The target was a glyoxalase-related protein domain-containing protein from Deinococcus.

Target sequence: MNSDPQSVRDVKARARAIHDELKRQGHADVAYGNCLHQVAVQDGYRNWHTYSAKLRADAGLSKVKRTA

Starting nanobody, numbered sequentially along the chain: QVQLVESGGGSVQAGGSLRLSCAASGNTSGVLVYGWFRQAPGKEREGVAALLTAGGSAYYADSVKGRFTVSLDNAKNTVYLQMNSLKPEDTALYYCAAFGFSEGSTPRNPRVYVYWGQGTQVTVSA

Predicted complex (target, then binder):
């Protein structure tokens, strides 16, 4: 079972999409984790760890908003 | 949209050097990866070097490691490929490509664009 909130899964899917396209075009040497870092910086965060922490915190706030 | 124009190709003897340029214009702030590719006659196109724009991390095909260096001049929006110790097997049409997320991309349906330059020929004679 994947315990990641959907927002985290969505960012991971974006990183996978870039990674897969690089591999399809012939660049197999770029790691998935490098793509995660790149997406995080593109979205305005210092790195994936910071971005994922923010996304998880927002998911908790979203749950509170929906129960109100 | 991103437009890419390669230049700097030419003929050189084995052991020589060339520097390719790829001038990027348009919506370049969204580019996640600049890639260099090459295609020799009768072969499939292969990746040569990739530059991740965040932090400037570079990745290379095994066949060119230690000989080729990719870099980005942000002020000029120009990607370079410095090619040293050239070999006849490096002879190919070299392409620059830009990777990013299309405007129609959504979190659940990410769409990747790839924009290509027209290519620049590199010919290395023995």
């Amino acid at each position: 079972m994947n315990s990641d909130p959907q927002s985290v899964r969505d960012v991971k899917a974006r990183a996978r999409a870039i990674h897969d396209e690089l591999k399809r075009q012939g660049h197999a040497d770029v790691a998935y984790g490098n793509c995660l870092h790149q997406v995080a910086v593109q979205d305005g965060y210092r790195n994936w760890h910071t971005y994922s922490a923010k996304l998880r915190a927002d998911a908790g706030l979203s749950k509170v908003k929906r129960t109100a | 949209q991103v437009q890419l124009v390669e230049s700097g190709g030419g003929s050189v003897q084995a052991g020589g050097s060339l520097r390719l340029s790829c001038a990027a214009s348009g919506n370049t702030s969204g580019v996640l990866v600049y890639g260099w590719f090459r295609q020799a006659p009768g072969k499939e196109r292969e990746g040569v070097a990739a530059l991740l724009t965040a932090g400037g991390s570079a990745y290379y095909a095994d066949s060119v490691k230690g000989r080729f260096t990719v870099s980005l001049d942000n002020a000029k929006n120009t990607v370079y490929l410095q090619m040293n110790s050239l070999k006849p097997e490096d002879t190919a049409l070299y392409y620059c490509a830009a990777f990013g997320f299309s405007e129609g991309s959504t979190p659940r349906n990410p769409r990747v664009y790839v924009y290509w330059g027209q290519g620049t020929q590199v010919t290395v004679s023995a």

All structures and outcomes here came from computational predictions, and no affinity was measured.

## Design 1

G30S/P107Y was tried, and predicted binding dropped sharply. In the parent sequence, Gly30 in CDR1 had only grazed target Gln42, while Pro107 in CDR3 rested against target Asp10. The variant had no reliable pose, so its contacts were unknown. Exchanging a rigid proline for a bulky tyrosine may have disturbed the loop, but the two replacements were not separated.

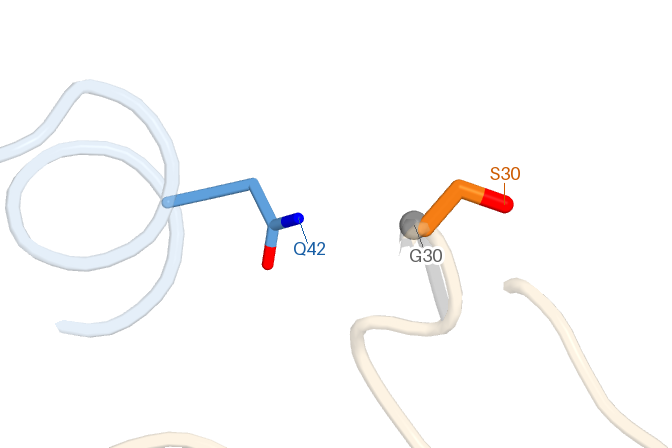
G30S near target Gln42, with the old side chain in gray, the new one in orange and target residues in blue. In every panel, a dashed line is a polar contact in that particular model; a bond that most other predictions lack is treated as absent in the text.

## Design 2

With V33R/V112H in place, the binder was predicted to bind much more loosely. Val33 in CDR1 had touched target Leu22, and Val112 in CDR3 had sat against target Ala17, Ile18 and Glu21. No dependable complex emerged. Both replacements put larger, polar groups on a mostly nonpolar helix face, which plausibly suited the compact valines better.

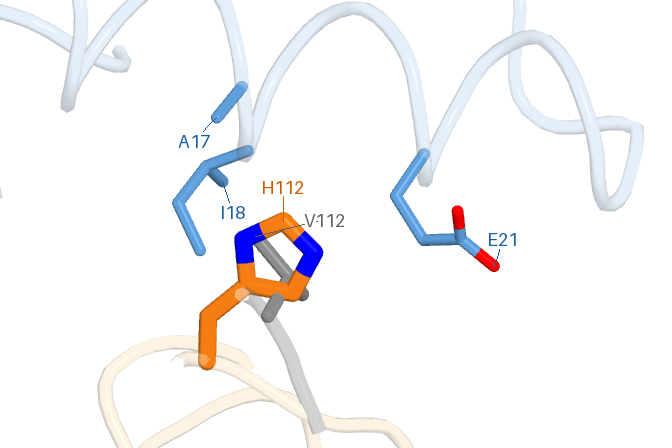
V112H with target Ala17, Ile18 and Glu21.

## Design 3

Modeling suggested that G35F/Y59Q cost the binder affinity. Phe35 in CDR1 reached target Leu22, Gln25 and His27, where glycine had only brushed His27. However, binder Phe37 and Ala49 lost their hold on His27, and Phe99 traded target Leu22 for Ile18, so the new ring may have displaced its neighbors. In CDR2, Gln59 kept the tyrosine's packing on target Asp29 and Val30 and added His27, but lost both packing and a hydrogen bond with Asn34.

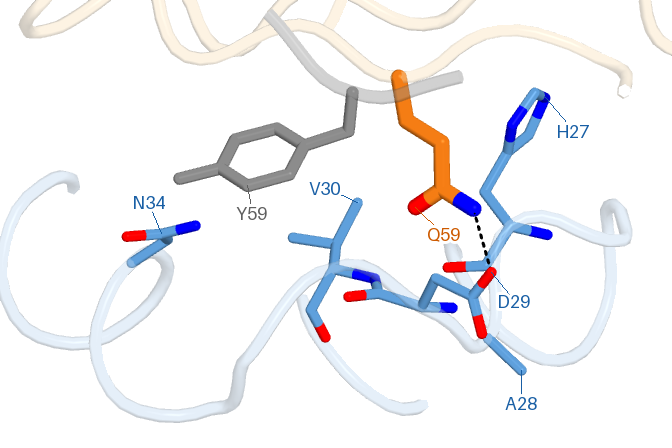
Y59Q with target His27, Ala28, Asp29, Val30 and Asn34.

## Design 4

V31F/V112T probably made a much worse binder. Val31 in CDR1 had made only glancing contact with target Gln38 and Gln42, and the variant could not be placed with confidence. Threonine is about the size of valine, but its hydroxyl may have been a poor match for target Ala17 and Ile18. The added bulk at position 31 could equally have been responsible.

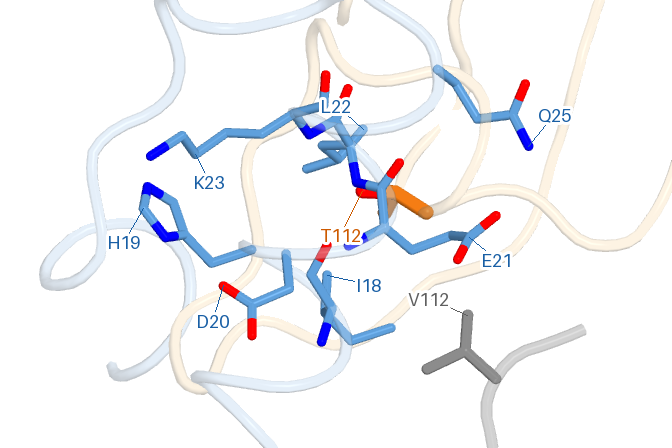
V112T alongside target Ile18 through Lys23 and Gln25.

## Design 5

F99Y/F101P was tried, and binding fell in the model. Both replacements were in CDR3, where Phe99 had covered target Glu21, Leu22 and Gln25, and Phe101 had covered target Arg14, Ile18 and Val39. The new pose was too uncertain to read. Proline removed a large hydrophobic surface and restricted the backbone, while tyrosine added a hydroxyl that might have been awkward to bury.

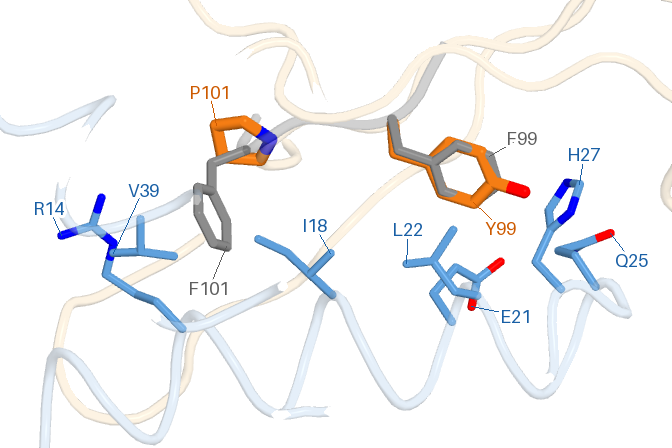
F99Y and F101P with target Arg14, Ile18, Glu21, Leu22, Gln25, His27 and Val39.

## Design 6

Once L32H/V112Y was introduced, the expected grip on the target was far looser. Leu32 in CDR1 had bridged two target helices, touching Ile18 on one and Gln38 and Gln42 on the other, with a backbone hydrogen bond to Gln38. No trustworthy pose was found. Histidine may have been too polar for that spot, and tyrosine too large for the place Val112 had occupied beside target Ile18.

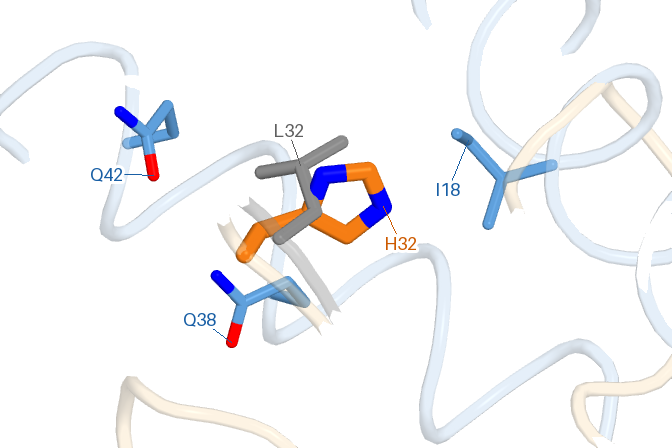
L32H with target Ile18, Gln38 and Gln42.

## Design 7

Modeling suggested a large loss of affinity with F101D/V112F, again without a credible pose. Aspartate might in principle have paired with target Arg14, but it could not replace a ring lying against Ile18 and Val39. Phe112 stayed hydrophobic but was much bulkier than valine. Every design that changed Val112 had fared badly, hinting that both size and polarity mattered there, although each carried a second replacement.

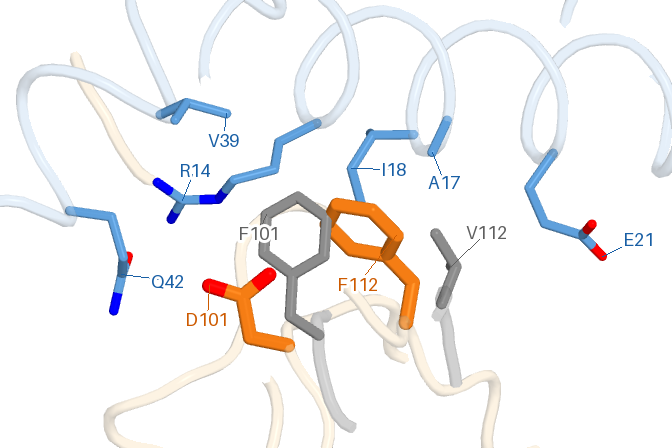
V112F and F101D with target Arg14, Ala17, Ile18, Glu21, Val39 and Gln42.

## Design 8

A58I/P110T probably made a much better binder, and it became the parent sequence. Position 58 in CDR2 had no consistent target contact before or after. In CDR3, Pro110 had touched target Ala13, Arg14 and Ala17, whereas Thr110 kept only Arg14. Binder Tyr59 gave up packing on target Asn34 but gained a hydrogen bond to the backbone of target Ala31.

These contacts did not readily explain so large a gain. Isoleucine may have steadied the strand carrying Tyr59, or losing the proline may have relaxed CDR3.

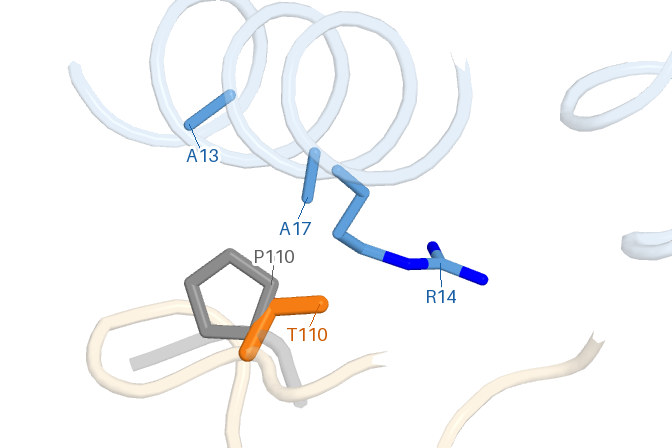
P110T with target Ala13, Arg14 and Ala17.

## Design 9

L52Y/F99Y was tried on the new parent sequence, and predicted binding dropped steeply. Leu52 in CDR2 had nestled against target Val30 and Asn34, and Phe99 had by then been touching target Ile18 as well as Glu21, Leu22 and Gln25. The variant's placement was unreliable. Both replacements added size and a hydroxyl at sites that may have had little spare room.

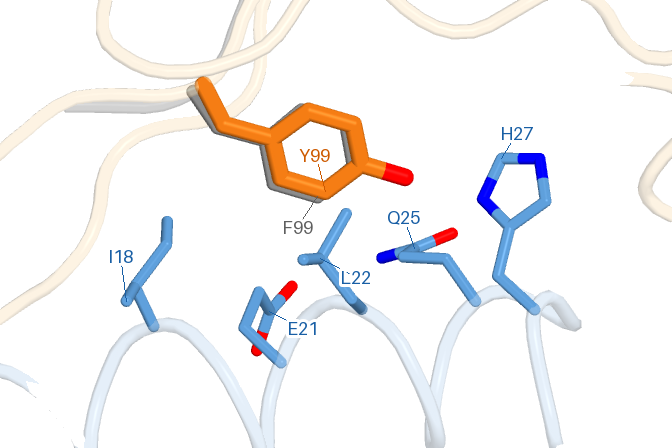
F99Y with target Ile18, Glu21, Leu22, Gln25 and His27.

## Design 10

With A54S/F99Y, the binder was predicted to hold the target far less tightly. Ala54 in CDR2 had packed against target Gln38 and Val41 and hydrogen bonded to Gln38 through its backbone. No convincing pose remained. Serine could have made that close contact too polar, but Tyr99 was the shared feature of this loss and two earlier ones.

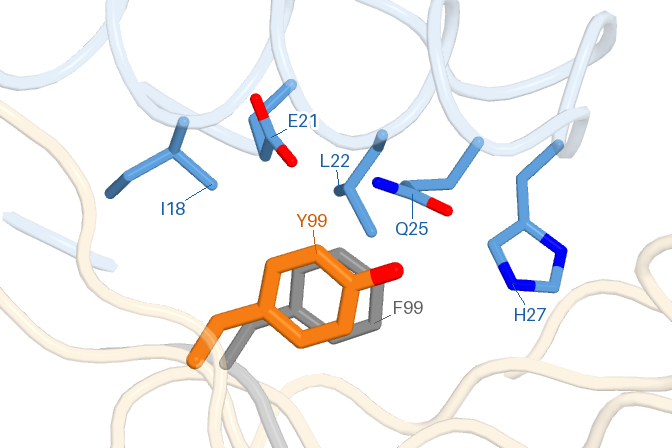
F99Y among target Ile18, Glu21, Leu22, Gln25 and His27.

## Design 11

Modeling suggested that L32W/S57A lowered affinity. Trp32 kept the leucine's contacts, added target Arg14 and Val39, and hydrogen bonded to Gln42. Ala57 in CDR2 packed against target Asn34, which serine had only skimmed.

Elsewhere, binder Phe101 lost target Val39, Leu52 lost target Val30, and the backbone of Trp36 lost its hydrogen bond to target His27. The large indole may have won its contacts at the expense of the overall fit.

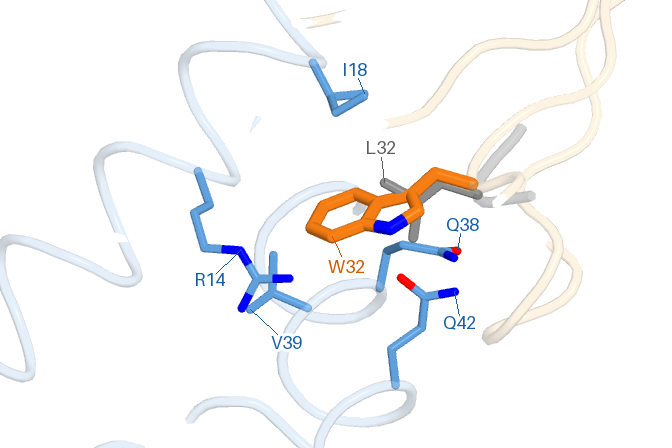
L32W with target Arg14, Ile18, Gln38, Val39 and Gln42.

## Design 12

G30R/T53D probably made a worse binder. Arg30 had no more contact with target Gln42 than glycine had. Thr53 in CDR2 had hydrogen bonded to target Gln38 through both backbone and side chain, and Asp53 lost both bonds. Binder Leu32 picked up target Val39, and binder Asp62 no longer sat near the like charge of target Asp29, but these changes apparently did not compensate.

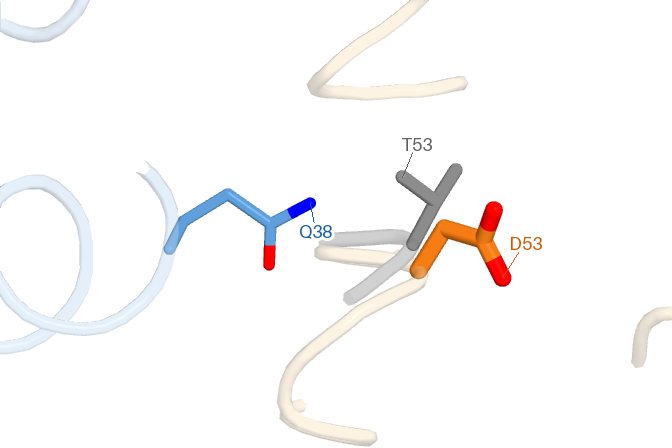
T53D with target Gln38.

## Design 13

L32V/F99Y was tried, and modeled binding declined. Val32 still touched target Ile18, Gln38 and Gln42 but lacked the backbone hydrogen bond to Gln38. Tyr99 kept target Glu21 and Gln25 while losing the hydrophobic Ile18 and Leu22. Framework residues Trp36, Phe37 and Ala49 also lost their contacts with target His27. One reading, consistent with the other Tyr99 designs, was that the hydroxyl kept the ring from seating properly.

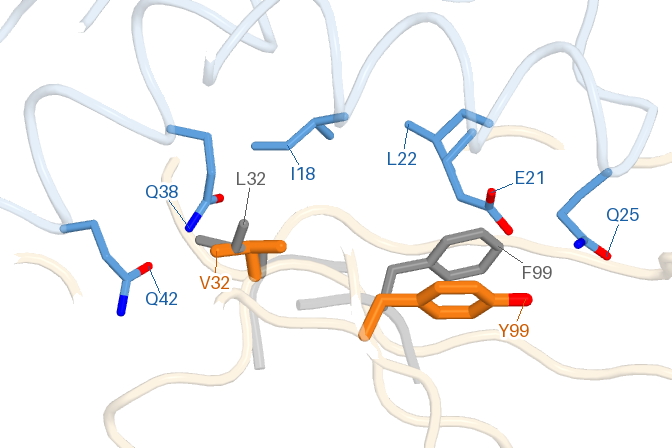
L32V and F99Y with target Ile18, Glu21, Leu22, Gln25, Gln38 and Gln42.

## Design 14

Once Y59N/P107L was introduced, the binder was expected to bind more loosely. Asn59 stayed against target Asp29 and Val30 but lost the hydrogen bonds to target Ala31 and Asn34, presumably because it lacked tyrosine's reach. Leu107 touched target Asp10 just as proline had. New packing of binder Ala54 on target Gln42 and binder Thr110 on target Ala17 was not enough to offset the losses.

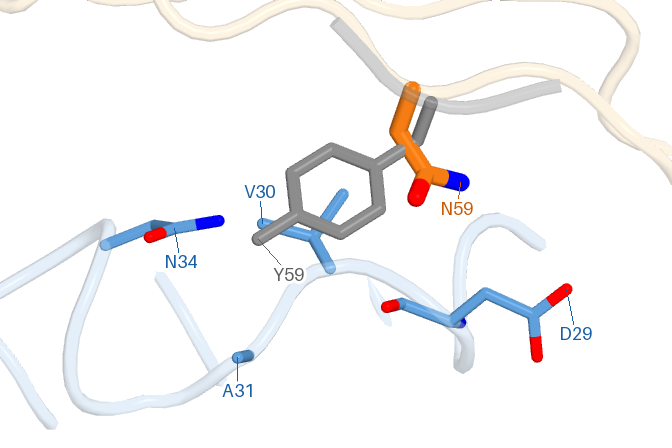
Y59N with target Asp29, Val30, Ala31 and Asn34.

## Design 15

Modeling suggested that F99M/F101L cost a great deal of affinity. Met99 kept target Ile18, Glu21 and Leu22 but lost Gln25, while Leu101 kept target Arg14 and traded Val39 for Ile18. Binder Leu32 also lost packing on target Gln38, Leu52 lost target Val30, and Trp36 lost its bond to target His27. Both replacements were hydrophobic, so the flat shape of one or both phenylalanines seemed to matter too.

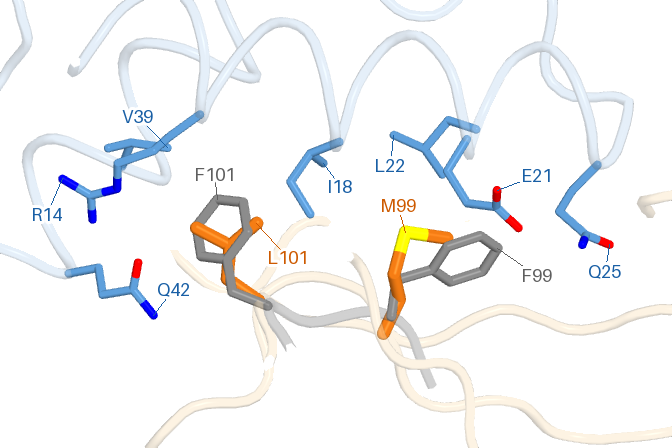
F99M and F101L with target Arg14, Ile18, Glu21, Leu22, Gln25, Val39 and Gln42.

## Design 16

L32I/R108T probably made a far worse binder. Ile32 kept only target Ile18, losing Gln38 and Gln42. In CDR3, Arg108 had lain against target Gln6, whereas Thr108 merely grazed target Asp10. Hydrogen bonds from the binder's Thr53 backbone to target Gln38 and from Tyr59 to target Ala31 also disappeared. Like valine, isoleucine branches next to the backbone, which may have fitted between the helices less well than leucine.

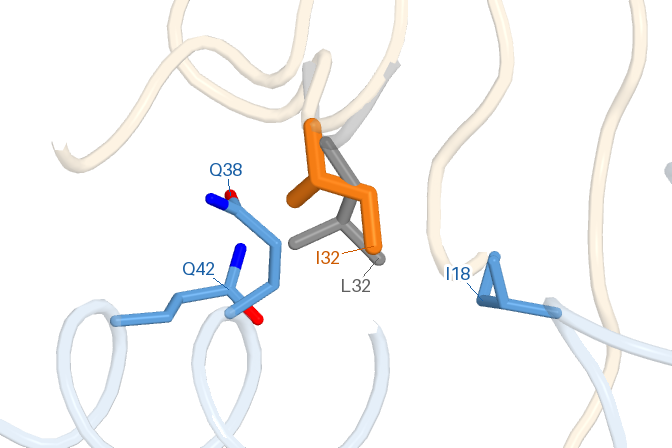
L32I with target Ile18, Gln38 and Gln42.

## Design 17

L52A/V114T was tried, and predicted binding fell heavily. Ala52 touched target Gln38 but left Val30 and Asn34. In CDR3, Thr114 replaced valine's packing on target Glu21 with a hydrogen bond. Backbone bonds from binder Trp36 and Ala49 to target His27, and from Thr53 to target Gln38, were lost. Together with the tyrosine result, this suggested that position 52 needed a medium-sized hydrophobic side chain.

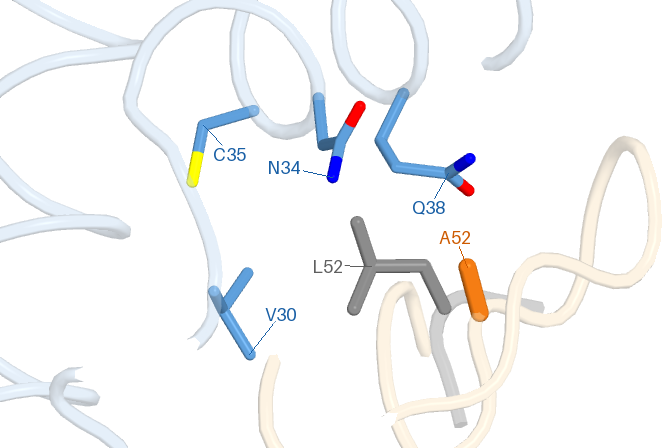
L52A with target Val30, Asn34, Cys35 and Gln38.

## Design 18

With G30S/T53K, the binder was predicted to bind much more tightly, and this became the parent sequence. Ser30 formed a backbone hydrogen bond to target Gln42, which glycine had hardly reached. Lys53 kept the backbone bond to target Gln38 but not threonine's side-chain bond. In CDR3, Ser105 and the Thr106 backbone gained hydrogen bonds to target Arg14. Binder Leu32 lost its backbone bond to target Gln38, and Asp62 moved clear of target Asp29.

The gain may have come from a small shift in seating, and neither replacement could be credited alone. G30S had also appeared in design 1, pointing to P107Y or the earlier background as the difficulty there.

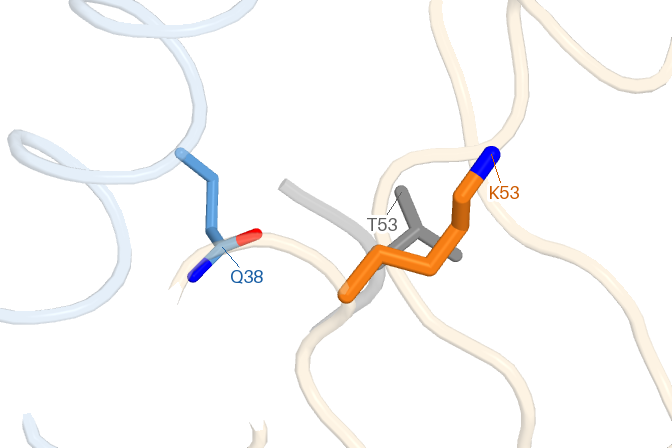
T53K with target Gln38.

## Design 19

Modeling suggested a large loss of affinity with Y59R/G100L, so it was not kept. Arg59 still packed against target Asp29 and Val30 and bonded to the Asp29 backbone, but it lost the bonds to target Ala31 and Asn34. Leu100 in CDR3 only brushed target Ile18, as glycine had, and may have strained the loop. Binder Leu52, Ser57 and Ser105 also lost contacts with target Gln38, Asn34 and Arg14, respectively.

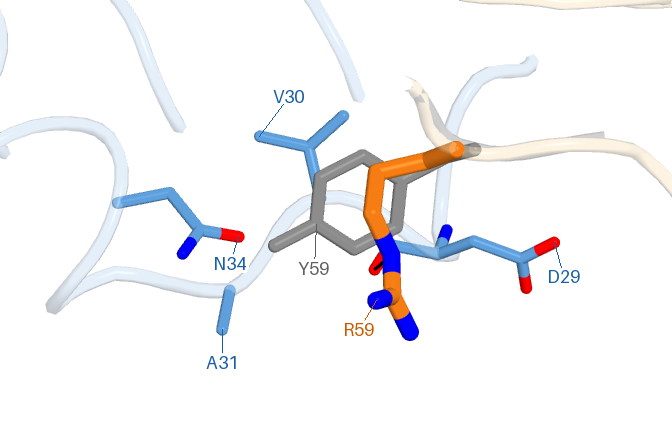
Y59R with target Asp29, Val30, Ala31 and Asn34.

## What the predictions favored

The best overall was design 18, which carried G30S/T53K/A58I/P110T. It had a confidently modeled interface and was predicted to bind far better than the starting nanobody.

Final sequence: QVQLVESGGGSVQAGGSLRLSCAASGNTSSVLVYGWFRQAPGKEREGVAALLKAGGSIYYADSVKGRFTVSLDNAKNTVYLQMNSLKPEDTALYYCAAFGFSEGSTPRNTRVYVYWGQGTQVTVSA

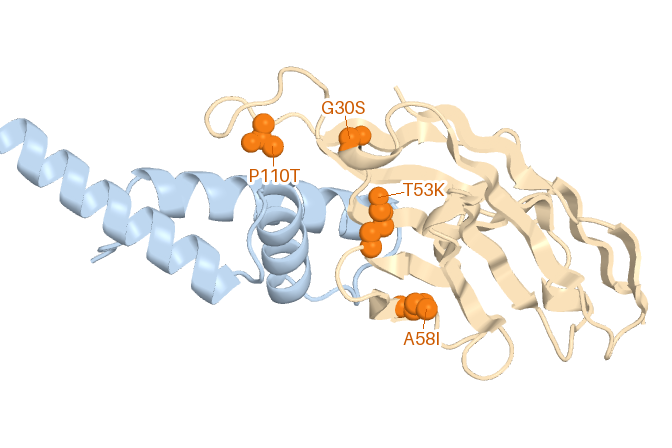
The whole final complex, with the target in pale blue, the binder in pale orange and side chains that differ from the start as orange spheres.

Because replacements came in pairs, preferences at single positions remained inferences. The predictions favored closely fitted hydrophobic side chains over target Ile18, Leu22 and Val39: leucine at binder position 32, valines at 33 and 112, and phenylalanines at 99 and 101. Against target Val30 and Asn34 they favored Leu52, along with Tyr59, whose ring and hydroxyl combined packing with hydrogen bonds to target Ala31 and Asn34.

Around that core, the favored design bonded to target Gln38 through the backbones of Lys53 and Ala54, to Gln42 through that of Ser30, and to Arg14 through Ser105 and Thr106. Framework residues Phe37, Arg45 and Ala49 held target Gln25 and His27. Ile58 and Thr110 were worth keeping together, though their benefit was unexplained.

The predictions argued against adding bulk or polarity in the core, replacing its aromatic rings, shrinking Leu52 or placing aspartate at position 53. Extra contacts at one residue were a poor guide when they came with lost contacts at target His27 or Gln38.